# Substitutions in a minibinder against NMN aminohydrolase

The target is NMN aminohydrolase from Alphaproteobacteria.

Target sequence: MADIEFTRIDRDLVVHAKAVLDLCRGLGLRVVTAESCTGGLVAAVLTEAPGSSETIEGGFVTYSNDAKQSAIGVPEALILAHGAVSEPVARAMAEGALAHSLADVAVAITGIAGPGGGSEAKPVGLVHFAAARRGVVTRHVERLFGDLGRGVIRRRSVEQALDLLAEIARQPLVA

Starting minibinder: MSELERLLREALRAVQRSGEPADPERAARLLAERAGMSEEAALARVRRFRRRVDRYVERRGAQ

Predicted complex (target, then binder):
């Protein structure tokens, strides 16, 4: 068993999260997450960083399709038409997390971390990300990480979510 | 929501895999059985639903 002692989050992720939190704090932005395949890991990394209590508003772990609807208002029609692992659903998750919280920025993650759940059209390692901020156009990123193992896919998803969160925080407001 | 719309969504939900859209042909066969309509008419209904959602997504992205 690789993780006998479960006491620390990877220091590199915490340093990355601290940089994002410092940026958001400096801009007066509170952060919310909407996670599926990452299971709460983005929120865990963010809340490990010093000073997170002033900047992190909260997080939603919307693991099931039903939870995406009930917790953060993702329209069922989007899930039925495109599947939960898709650009429209990722965007709706980020926008829904904003609408259902007091946060100023949101990041959403929905994907296939494996080992199962993949298909020819949507293979293991496919992850969709979105970041939303009031007054800013919602951003979307798609990654095809490959079937690198559940742990690696989830770690890379945390890294991408942190990057996207920083990116949306830096965008100028739309006039 | 109409009764046919409810049956359509139930059929889509029943055949859907978590991350994937529902397979339109499988959903159509189930809808046809439950609603008492031809498979061809059911498939047309499923495809119209998908196009309706796609138009909604396009309008939001354009604004």
């Amino acid at each position: 068993m690789a993780d006998i002692e479960f006491t620390r989050i990877d220091r590199d992720l915490v340093v990355h999260a601290k940089a994002v939190l410092d940026l958001c704090r400096g801009l007066g932005l509170r952060v919310v997450t909407a996670e599926s395949c990452t299971g709460g890991l983005v929120a865990a990394v963010l809340t490990e960083a010093p000073g997170s209590s002033e900047t992190i508003e909260g997080g939603f772990v919307t693991y099931s399709n039903d939870a995406k609807q009930s917790a953060i208002g993702v329209p069922e029609a989007l899930i039925l038409a495109h599947g939960a692992v898709s650009e429209p659903v990722a965007r709706a998750m980020a926008e829904g997390a904003l609408a259902h919280s007091l946060a100023d920025v949101a990041v959403a993650i929905t994907g296939i971390a494996g080992p199962g759940g993949g298909s020819e059209a949507k293979p293991v390692g496919l992850v969709h990300f979105a970041a939303a901020r009031r007054g800013v156009v919602t951003r979307h990123v798609e990654r095809l990480f490959g079937d690198l193992g559940r742990g690696v896919i989830r770690r890379r998803s945390v890294e991408q979510a942190l990057d996207l969160l920083a990116e949306i925080a830096r965008q100028p407001l739309v006039a | 929501m109409s009764e046919l719309e409810r049956l359509l969504r139930e059929a889509l939900r029943a055949v859907q895999r978590s991350g994937e859209p529902a397979d339109p042909e499988r959903a159509a066969r189930l809808l046809a059985e439950r609603a008492g309509m031809s498979e061809e008419a059911a498939l047309a209904r499923v495809r119209r639903f998908r196009r309706r959602v796609d138009r909604y997504v396009e309008r939001r992205g354009a604004q």

All structures here, and all verdicts on whether a substitution helps or hurts binding, come from computation rather than measurement.

## L12F + R13K + Q16V

Against the starting design, our first baseline, L12F + R13K + Q16V is predicted to be strongly deleterious. Originally, binder Leu12 and Arg13, in helix 1, respectively rest on target Leu80 and form a salt bridge with target Glu76. Binder Gln16, in the following loop, touches target Ile79 and Leu80 and hydrogen-bonds to the Ile79 backbone. The mutant cannot be placed reliably, so which contact fails is unknown.

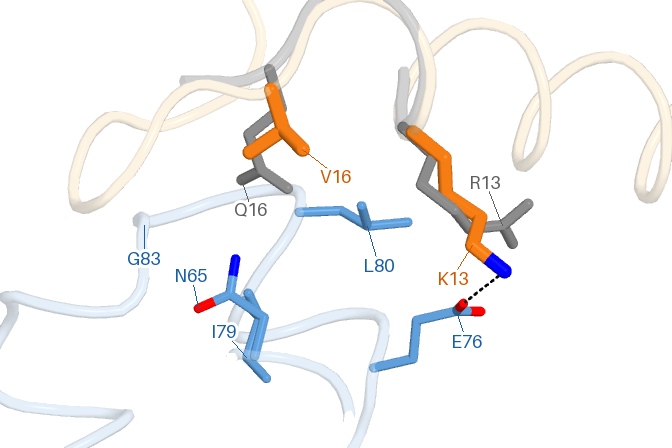
Q16V and R13K near target Glu76, Ile79 and Leu80, with old side chains in gray, new ones in orange and target residues in blue. Dashes in these pictures mark polar contacts in a single prediction; the text follows the consensus of the predictions, so the two can differ.

## Q16N + P21M + D54E

The calculation heavily disfavors Q16N + P21M + D54E. The binder's shorter Asn16 only grazes target Ile79 and Leu80. Its Met21 lies against target Gly83, Val85 and Lys122, whereas proline met His82, and Glu54 in helix 3 touches that histidine without aspartate's hydrogen bond. Binder Ser18 and Gly19 also lose backbone hydrogen bonds to target Asn65, Val85 and Lys122, suggesting that the loop is unseated.

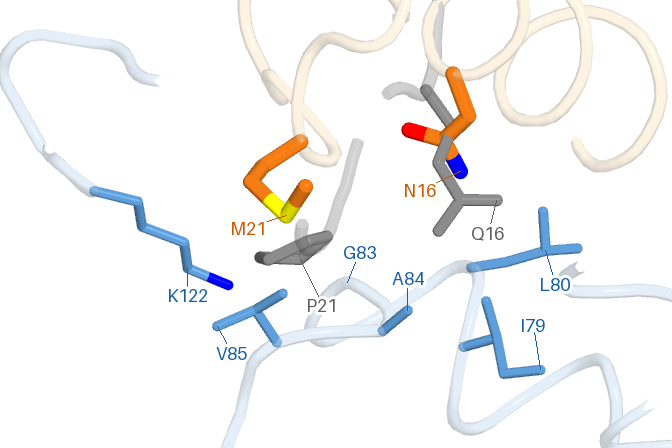
P21M and Q16N near target Ile79, Leu80, Val85 and Lys122, with the old binder laid onto the new pose.

## V53Q + D54T

V53Q + D54T is expected to hurt badly. In the baseline's helix 3, Val53 nestles among target Ala77, Leu78 and Ala81, while Asp54 hydrogen-bonds to target His82. No trustworthy complex emerges for the mutant. A polar glutamine plausibly suits that greasy patch poorly, and threonine may not reach the histidine.

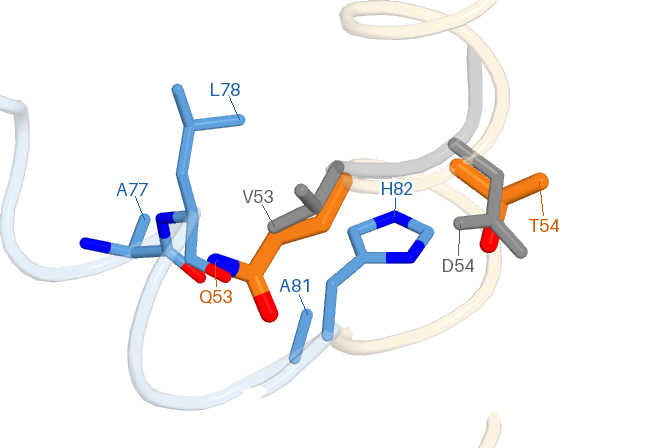
V53Q and D54T overlaid on the baseline pose, beside target Ala77, Leu78, Ala81 and His82.

## Q16L + R50F

Q16L + R50F is predicted to strengthen binding and becomes the baseline. The binder's old glutamine and arginine hydrogen-bond to the target backbone at Ile79 and Ala81. Their replacements simply pack, Leu16 against target Leu80 and Phe50 against target Ala81.

Binder Pro21 and Tyr56 gain contacts with target Ala81 and Leu78 respectively, while binder Ser18 loses its bond to target Asn65. Covering this nonpolar target helix seems worth more than the lost hydrogen bonds, though neither substitution can be credited alone.

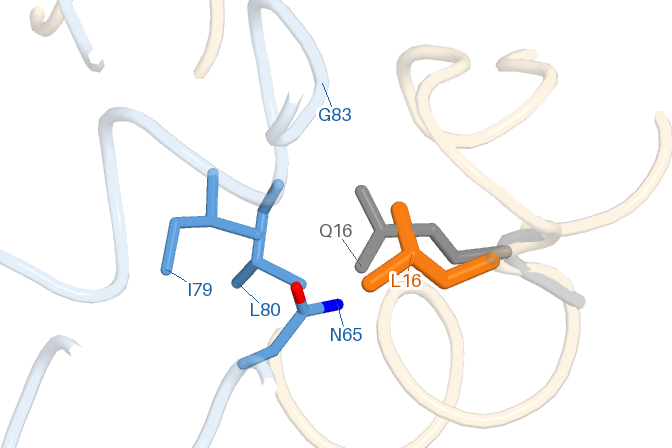
Q16L beside target Asn65, Ile79, Leu80 and Gly83.

## L16F + E20P

The mutant L16F + E20P underperforms severely in silico. It alters two binder loop residues: Leu16, which leans on target Leu80, and Glu20, which hydrogen-bonds to target Ser119 and lies along Lys122. Its placement is uncertain, but proline cannot supply that side-chain bond and restricts the backbone, while phenylalanine may be too bulky.

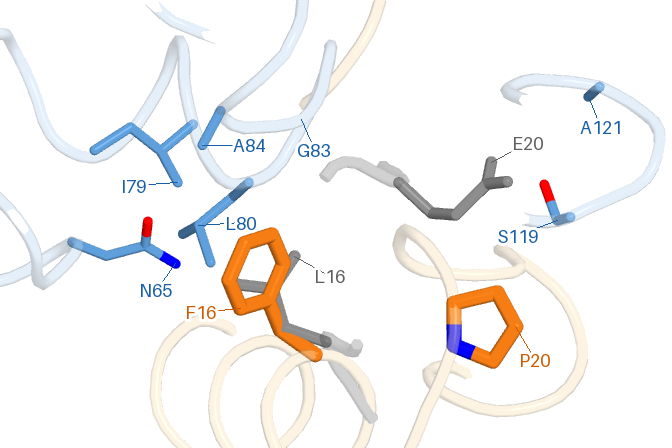
E20P and L16F on the baseline pose, near target Ile79, Leu80 and Ser119.

## R9K + R13K

R9K + R13K is predicted to weaken binding. Both baseline arginines form salt bridges with target Glu76, and Arg9 also covers target Leu80. The binder's new Lys9 hardly reaches Glu76, and its Lys13 pairs with target Asp66 instead. Charge is conserved, so arginine's longer reach and broad tip are probably what is missed.

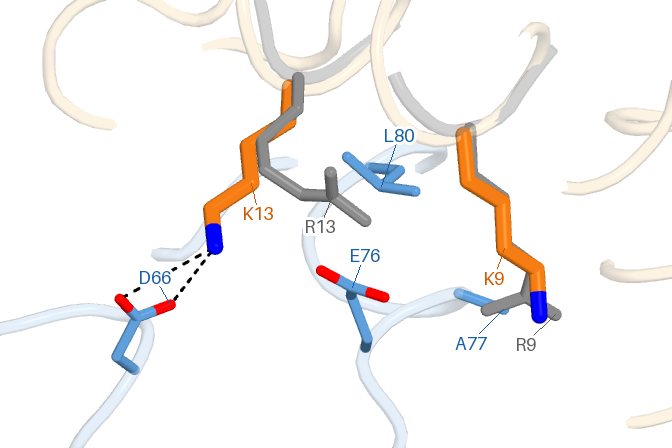
R13K and R9K with target Asp66, Glu76 and Leu80.

## E20R + D54Y

E20R + D54Y is strongly disfavored by the calculation. The binder gives up the acids that hydrogen-bond to target Ser119 and His82, and no dependable binding mode is found. Arginine could be repelled by target Lys122, and tyrosine may be too large beside the histidine.

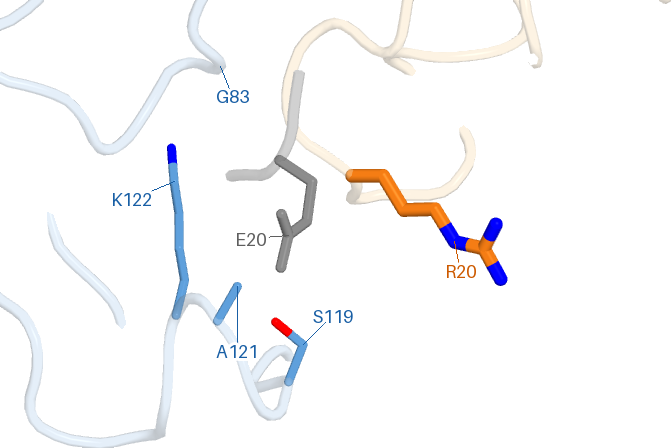
E20R superimposed on the baseline pose, near target Ser119 and Lys122.

## S18G + V57I

S18G + V57I is predicted to be beneficial, and both substitutions are carried forward. Binder Val57 touches only target Pro88, whereas isoleucine, one carbon larger, also reaches Leu78 and His82. In the binder loop, Ser18 hydrogen-bonds to the backbone of target Gly117 in the outgoing baseline, and glycine makes no lasting contact. The gain could reflect fuller packing, a freer loop or both.

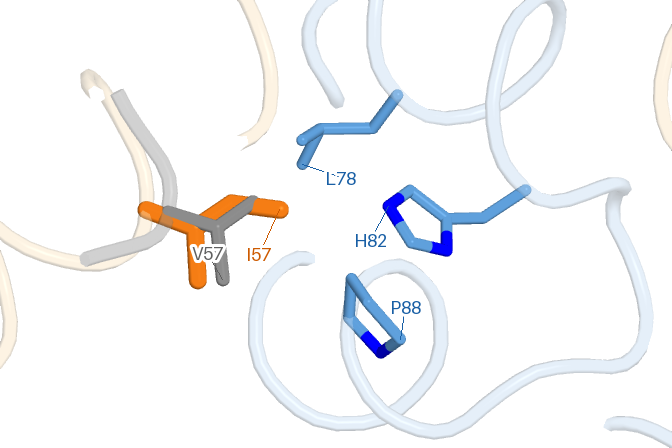
V57I among target Leu78, His82 and Pro88.

## E20K + F49H

E20K + F49H is expected to hurt a great deal. In the baseline, binder Phe49 covers target Ala77 and Leu80, a nonpolar surface likely less suited to histidine. Lysine at binder position 20, like arginine earlier, would replace the partner of target Ser119 with a positive charge near Lys122. Both explanations are inferences, since the mutant has no well-defined placement.

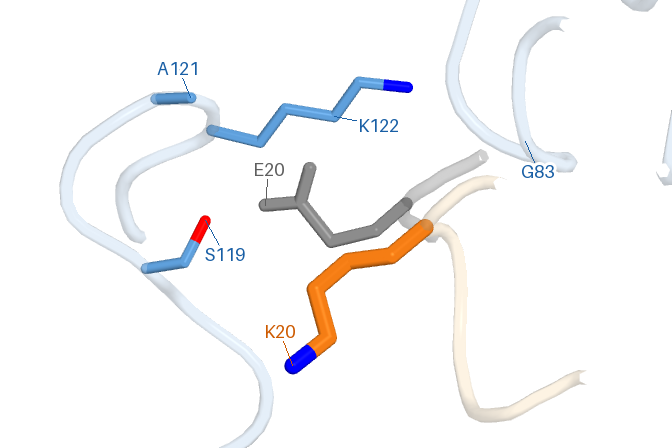
E20K next to target Ser119, Ala121 and Lys122.

## L16M + G19M

In silico, L16M + G19M underperforms the baseline. Binder Met16 touches target Ile79 as well as Leu80, Met19 packs against target Val85 and Ile112, and binder Arg13 gains packing with target Glu76. However, Gly19's backbone hydrogen bonds to target Ala84 and Val85 disappear, leaving only the one to Lys122. The added packing apparently cannot replace the close backbone pairing that glycine allows.

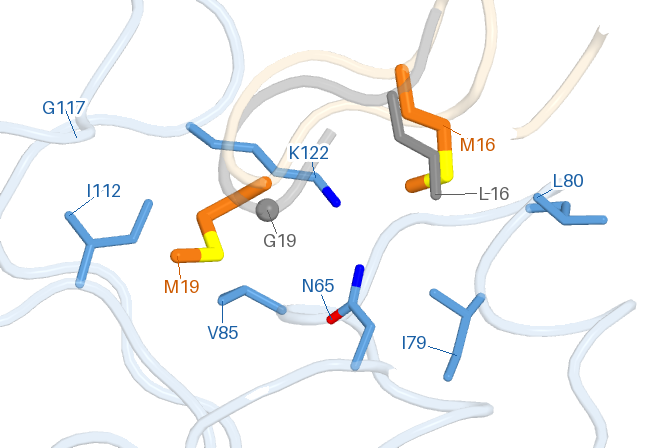
G19M and L16M with target Ile79, Leu80, Val85, Ile112 and Lys122.

## R9D + A22F

R9D + A22F is predicted to weaken binding sharply, and it yields no convincing complex. Aspartate would face target Glu76 with a like charge where binder Arg9 makes a salt bridge. In the binder loop, Ala22 bonds backbone to backbone with target Leu80, a close approach that a phenyl ring might obstruct.

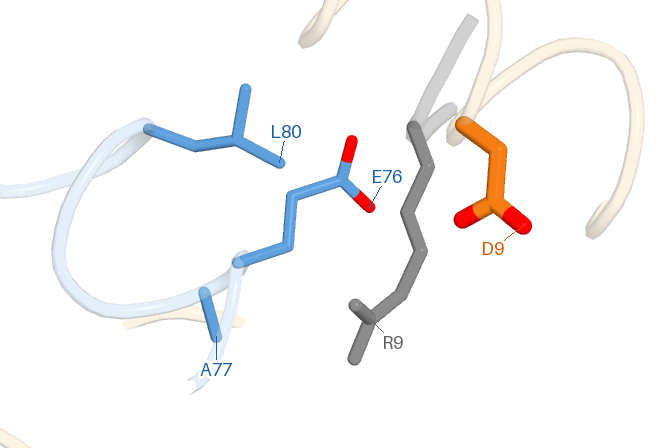
R9D laid onto the baseline pose, by target Glu76, Ala77 and Leu80.

## R9Y + E20D + D54E

The calculation favors R9Y + E20D + D54E, making it the new baseline. Binder Tyr9 gives up arginine's salt bridge and lies against target Glu76 and Leu80. The shorter Asp20 keeps the hydrogen bond to target Ser119 but leaves Lys122, and the longer Glu54 keeps the bond to target His82. Nearby, binder Phe49 gains target Ala81, while binder Val53 loses target Leu78.

The credit cannot be divided, but position 9 evidently need not be positive. D54E also appears in the earlier, disfavored mutant with Q16N + P21M, so a poor combination does not rule out each of its parts.

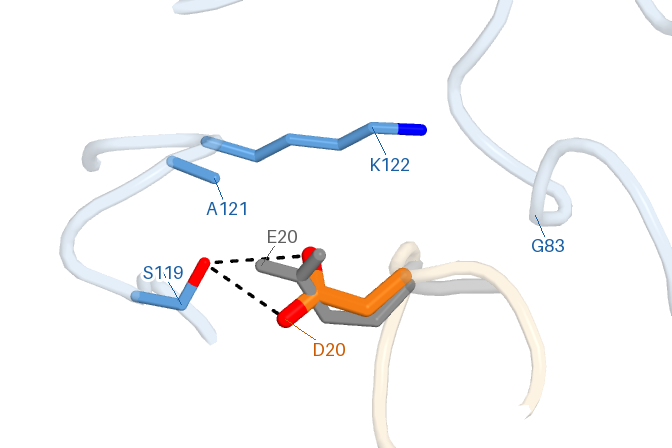
E20D beside target Gly83, Ser119 and Lys122.

## R13L + F49W

R13L + F49W is predicted to be deleterious, and the binder moves to another surface. Its Leu13 meets target Ala19, Val20, Leu23 and Ala166, while its Trp49 sits on target Val15, Lys18 and Ala19 and hydrogen-bonds to Asp22. Losing the salt bridge to target Glu76, or crowding phenylalanine's place on Ala77, Leu80 and Ala81, may make the original site less attractive.

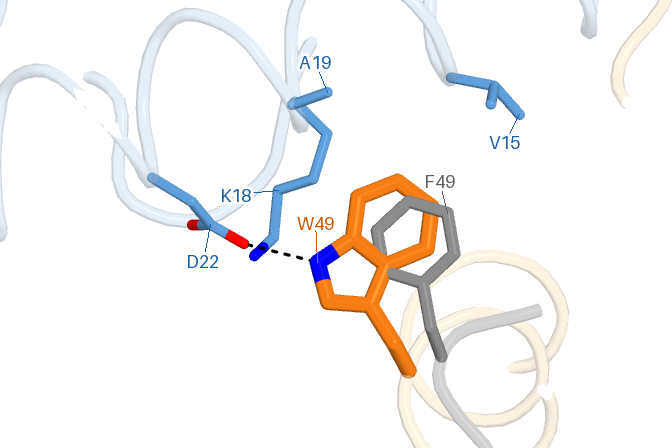
F49W with target Val15, Lys18, Ala19 and Asp22, the old binder superimposed on the new pose.

## Y9R + R13P + E58A

Y9R + R13P + E58A underperforms by a wide margin in silico, with no reliable docking. Arginine has already served at binder position 9, and binder Glu58 has no persistent target contact. Suspicion therefore falls on Pro13, which removes the salt bridge to target Glu76 and probably distorts helix 1, although its effect is not isolated.

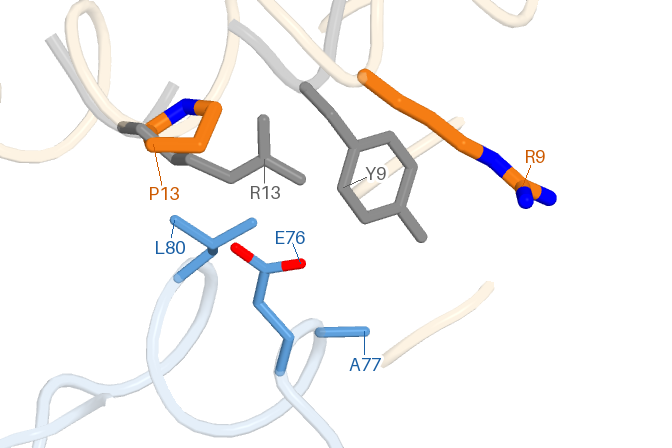
Y9R and R13P on the baseline pose, with target Glu76, Ala77 and Leu80.

## P21K + R60N

A large loss of binding is predicted for P21K + R60N. Binder Pro21 normally tucks against target Ala81 and His82, and binder Arg60 pairs with target Glu95. The mutant's position is unresolved, but lysine may loosen the loop, and a short, neutral asparagine cannot form the salt bridge.

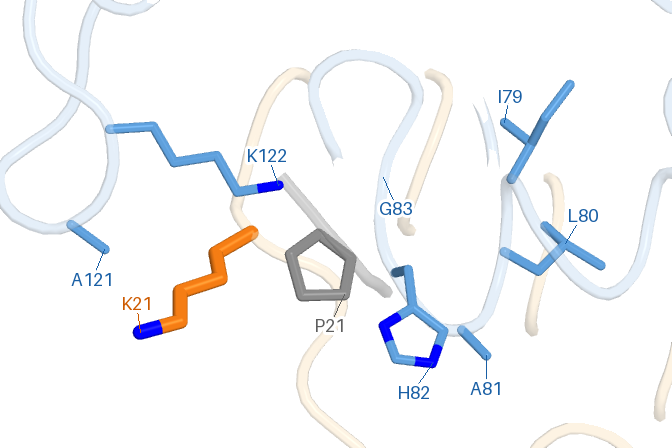
P21K overlaid on the baseline pose, near target Ala81, His82 and Lys122.

## L12I + Y56S

L12I + Y56S is heavily disfavored by the calculation. In the baseline, binder Leu12 and Tyr56 cover target Leu80 and Leu78. The mutant docks differently, with Ile12 on target Ala19, and Ser56 touching target Pro50 and bonding to the Glu48 backbone. Removing the ring and adding a beta-branched side chain to helix 1 may spoil the original fit.

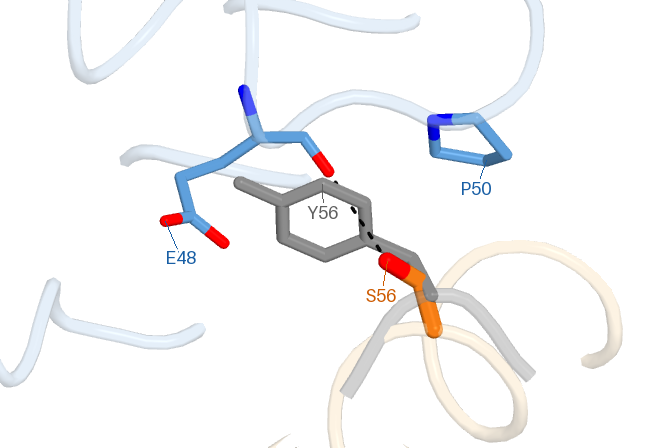
Y56S by target Glu48 and Pro50, with the old binder laid onto the new pose.

## R13Q + A22K

R13Q + A22K is expected to hurt considerably, and the model finds no clear seat for it. Glutamine lacks the charge that binder Arg13 offers target Glu76. Binder Ala22 bonds to target Leu80 through its backbone, so the contacts do not show what lysine would cost there.

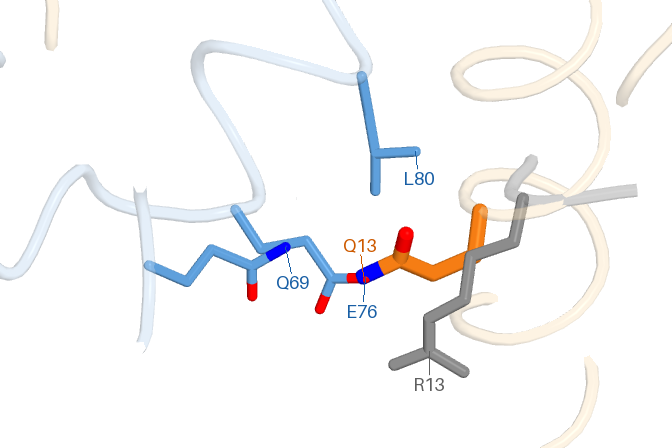
R13Q on the baseline pose, near target Gln69, Glu76 and Leu80.

## D20W + F50Y + V53W

The mutant D20W + F50Y + V53W is predicted to be highly deleterious. Without a dependable structure, crowding is a reasonable guess, as tryptophan must fit where binder Val53 meets target Ala77 and Ala81. The binder also loses the acid that bonds to target Ser119 and adds a hydroxyl to the ring over Ala81.

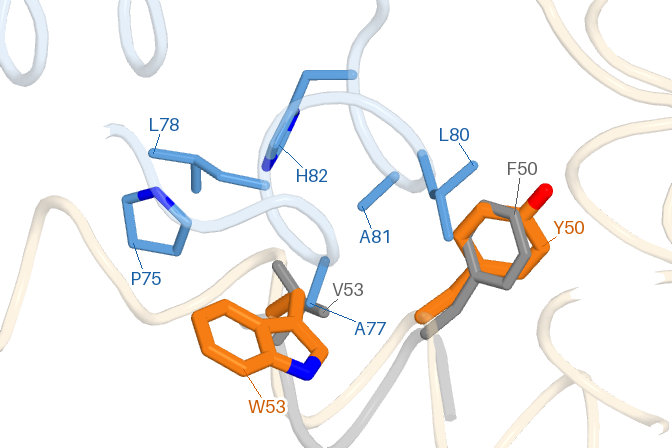
V53W and F50Y with target Ala77, Leu78, Leu80 and Ala81.

## F50M + I57K

F50M + I57K falls far below the baseline in silico and cannot be positioned with confidence. Lysine would bring a charge to where binder Ile57 fits against target Leu78, His82 and Pro88. Methionine, meanwhile, may cover target Ala81 less well than a flat ring.

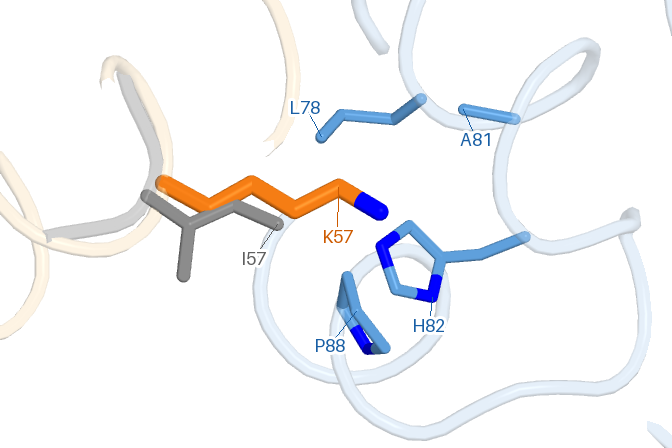
I57K superimposed on the baseline pose, among target Leu78, His82 and Pro88.

## The final design

The best design carries R9Y + Q16L + S18G + E20D + R50F + D54E + V57I. It far outperforms the start in silico, and its interface is predicted with confidence.

Final sequence: MSELERLLYEALRAVLRGGDPADPERAARLLAERAGMSEEAALARVRRFFRRVERYIERRGAQ

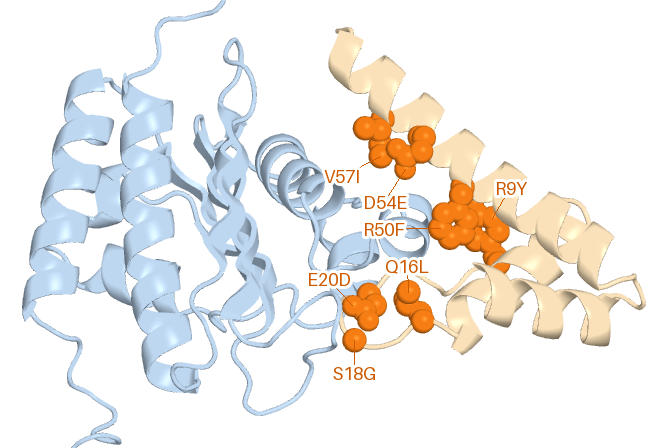
The whole final complex, with the target in pale blue, the binder in pale orange and side chains that differ from the start as orange spheres.

## What this target wants

The predictions favor nonpolar cover for the target helix running from Glu76 to His82. Binder Tyr9, Leu12, Leu16 and Phe49 surround target Leu80. Binder Phe49 and Val53 cover target Ala77 and, with Phe50, Ala81. Binder Tyr56 and Ile57 meet target Leu78, and the isoleucine extends to His82 and Pro88. The favored pattern is aromatic at binder positions 9, 49, 50 and 56, and aliphatic at 12, 16, 53 and 57.

Around that core, the favored binder keeps Arg13 and Arg60 for target Glu76 and Glu95, and acids at 20 and 54 for target Ser119 and His82. Its loop uses compact residues: Gly19 makes backbone bonds to target Ala84 and Lys122, Pro21 rests on target Ala81 and His82, and Ala22 pairs with the backbone of target Leu80.

Because every mutant combines substitutions, the warnings are inferences. The predictions disfavor designs that replace binder Arg13, put a positive charge at 20, enlarge loop residues 19, 21 or 22, or bring strongly polar, charged or tryptophan-sized side chains into the nonpolar core.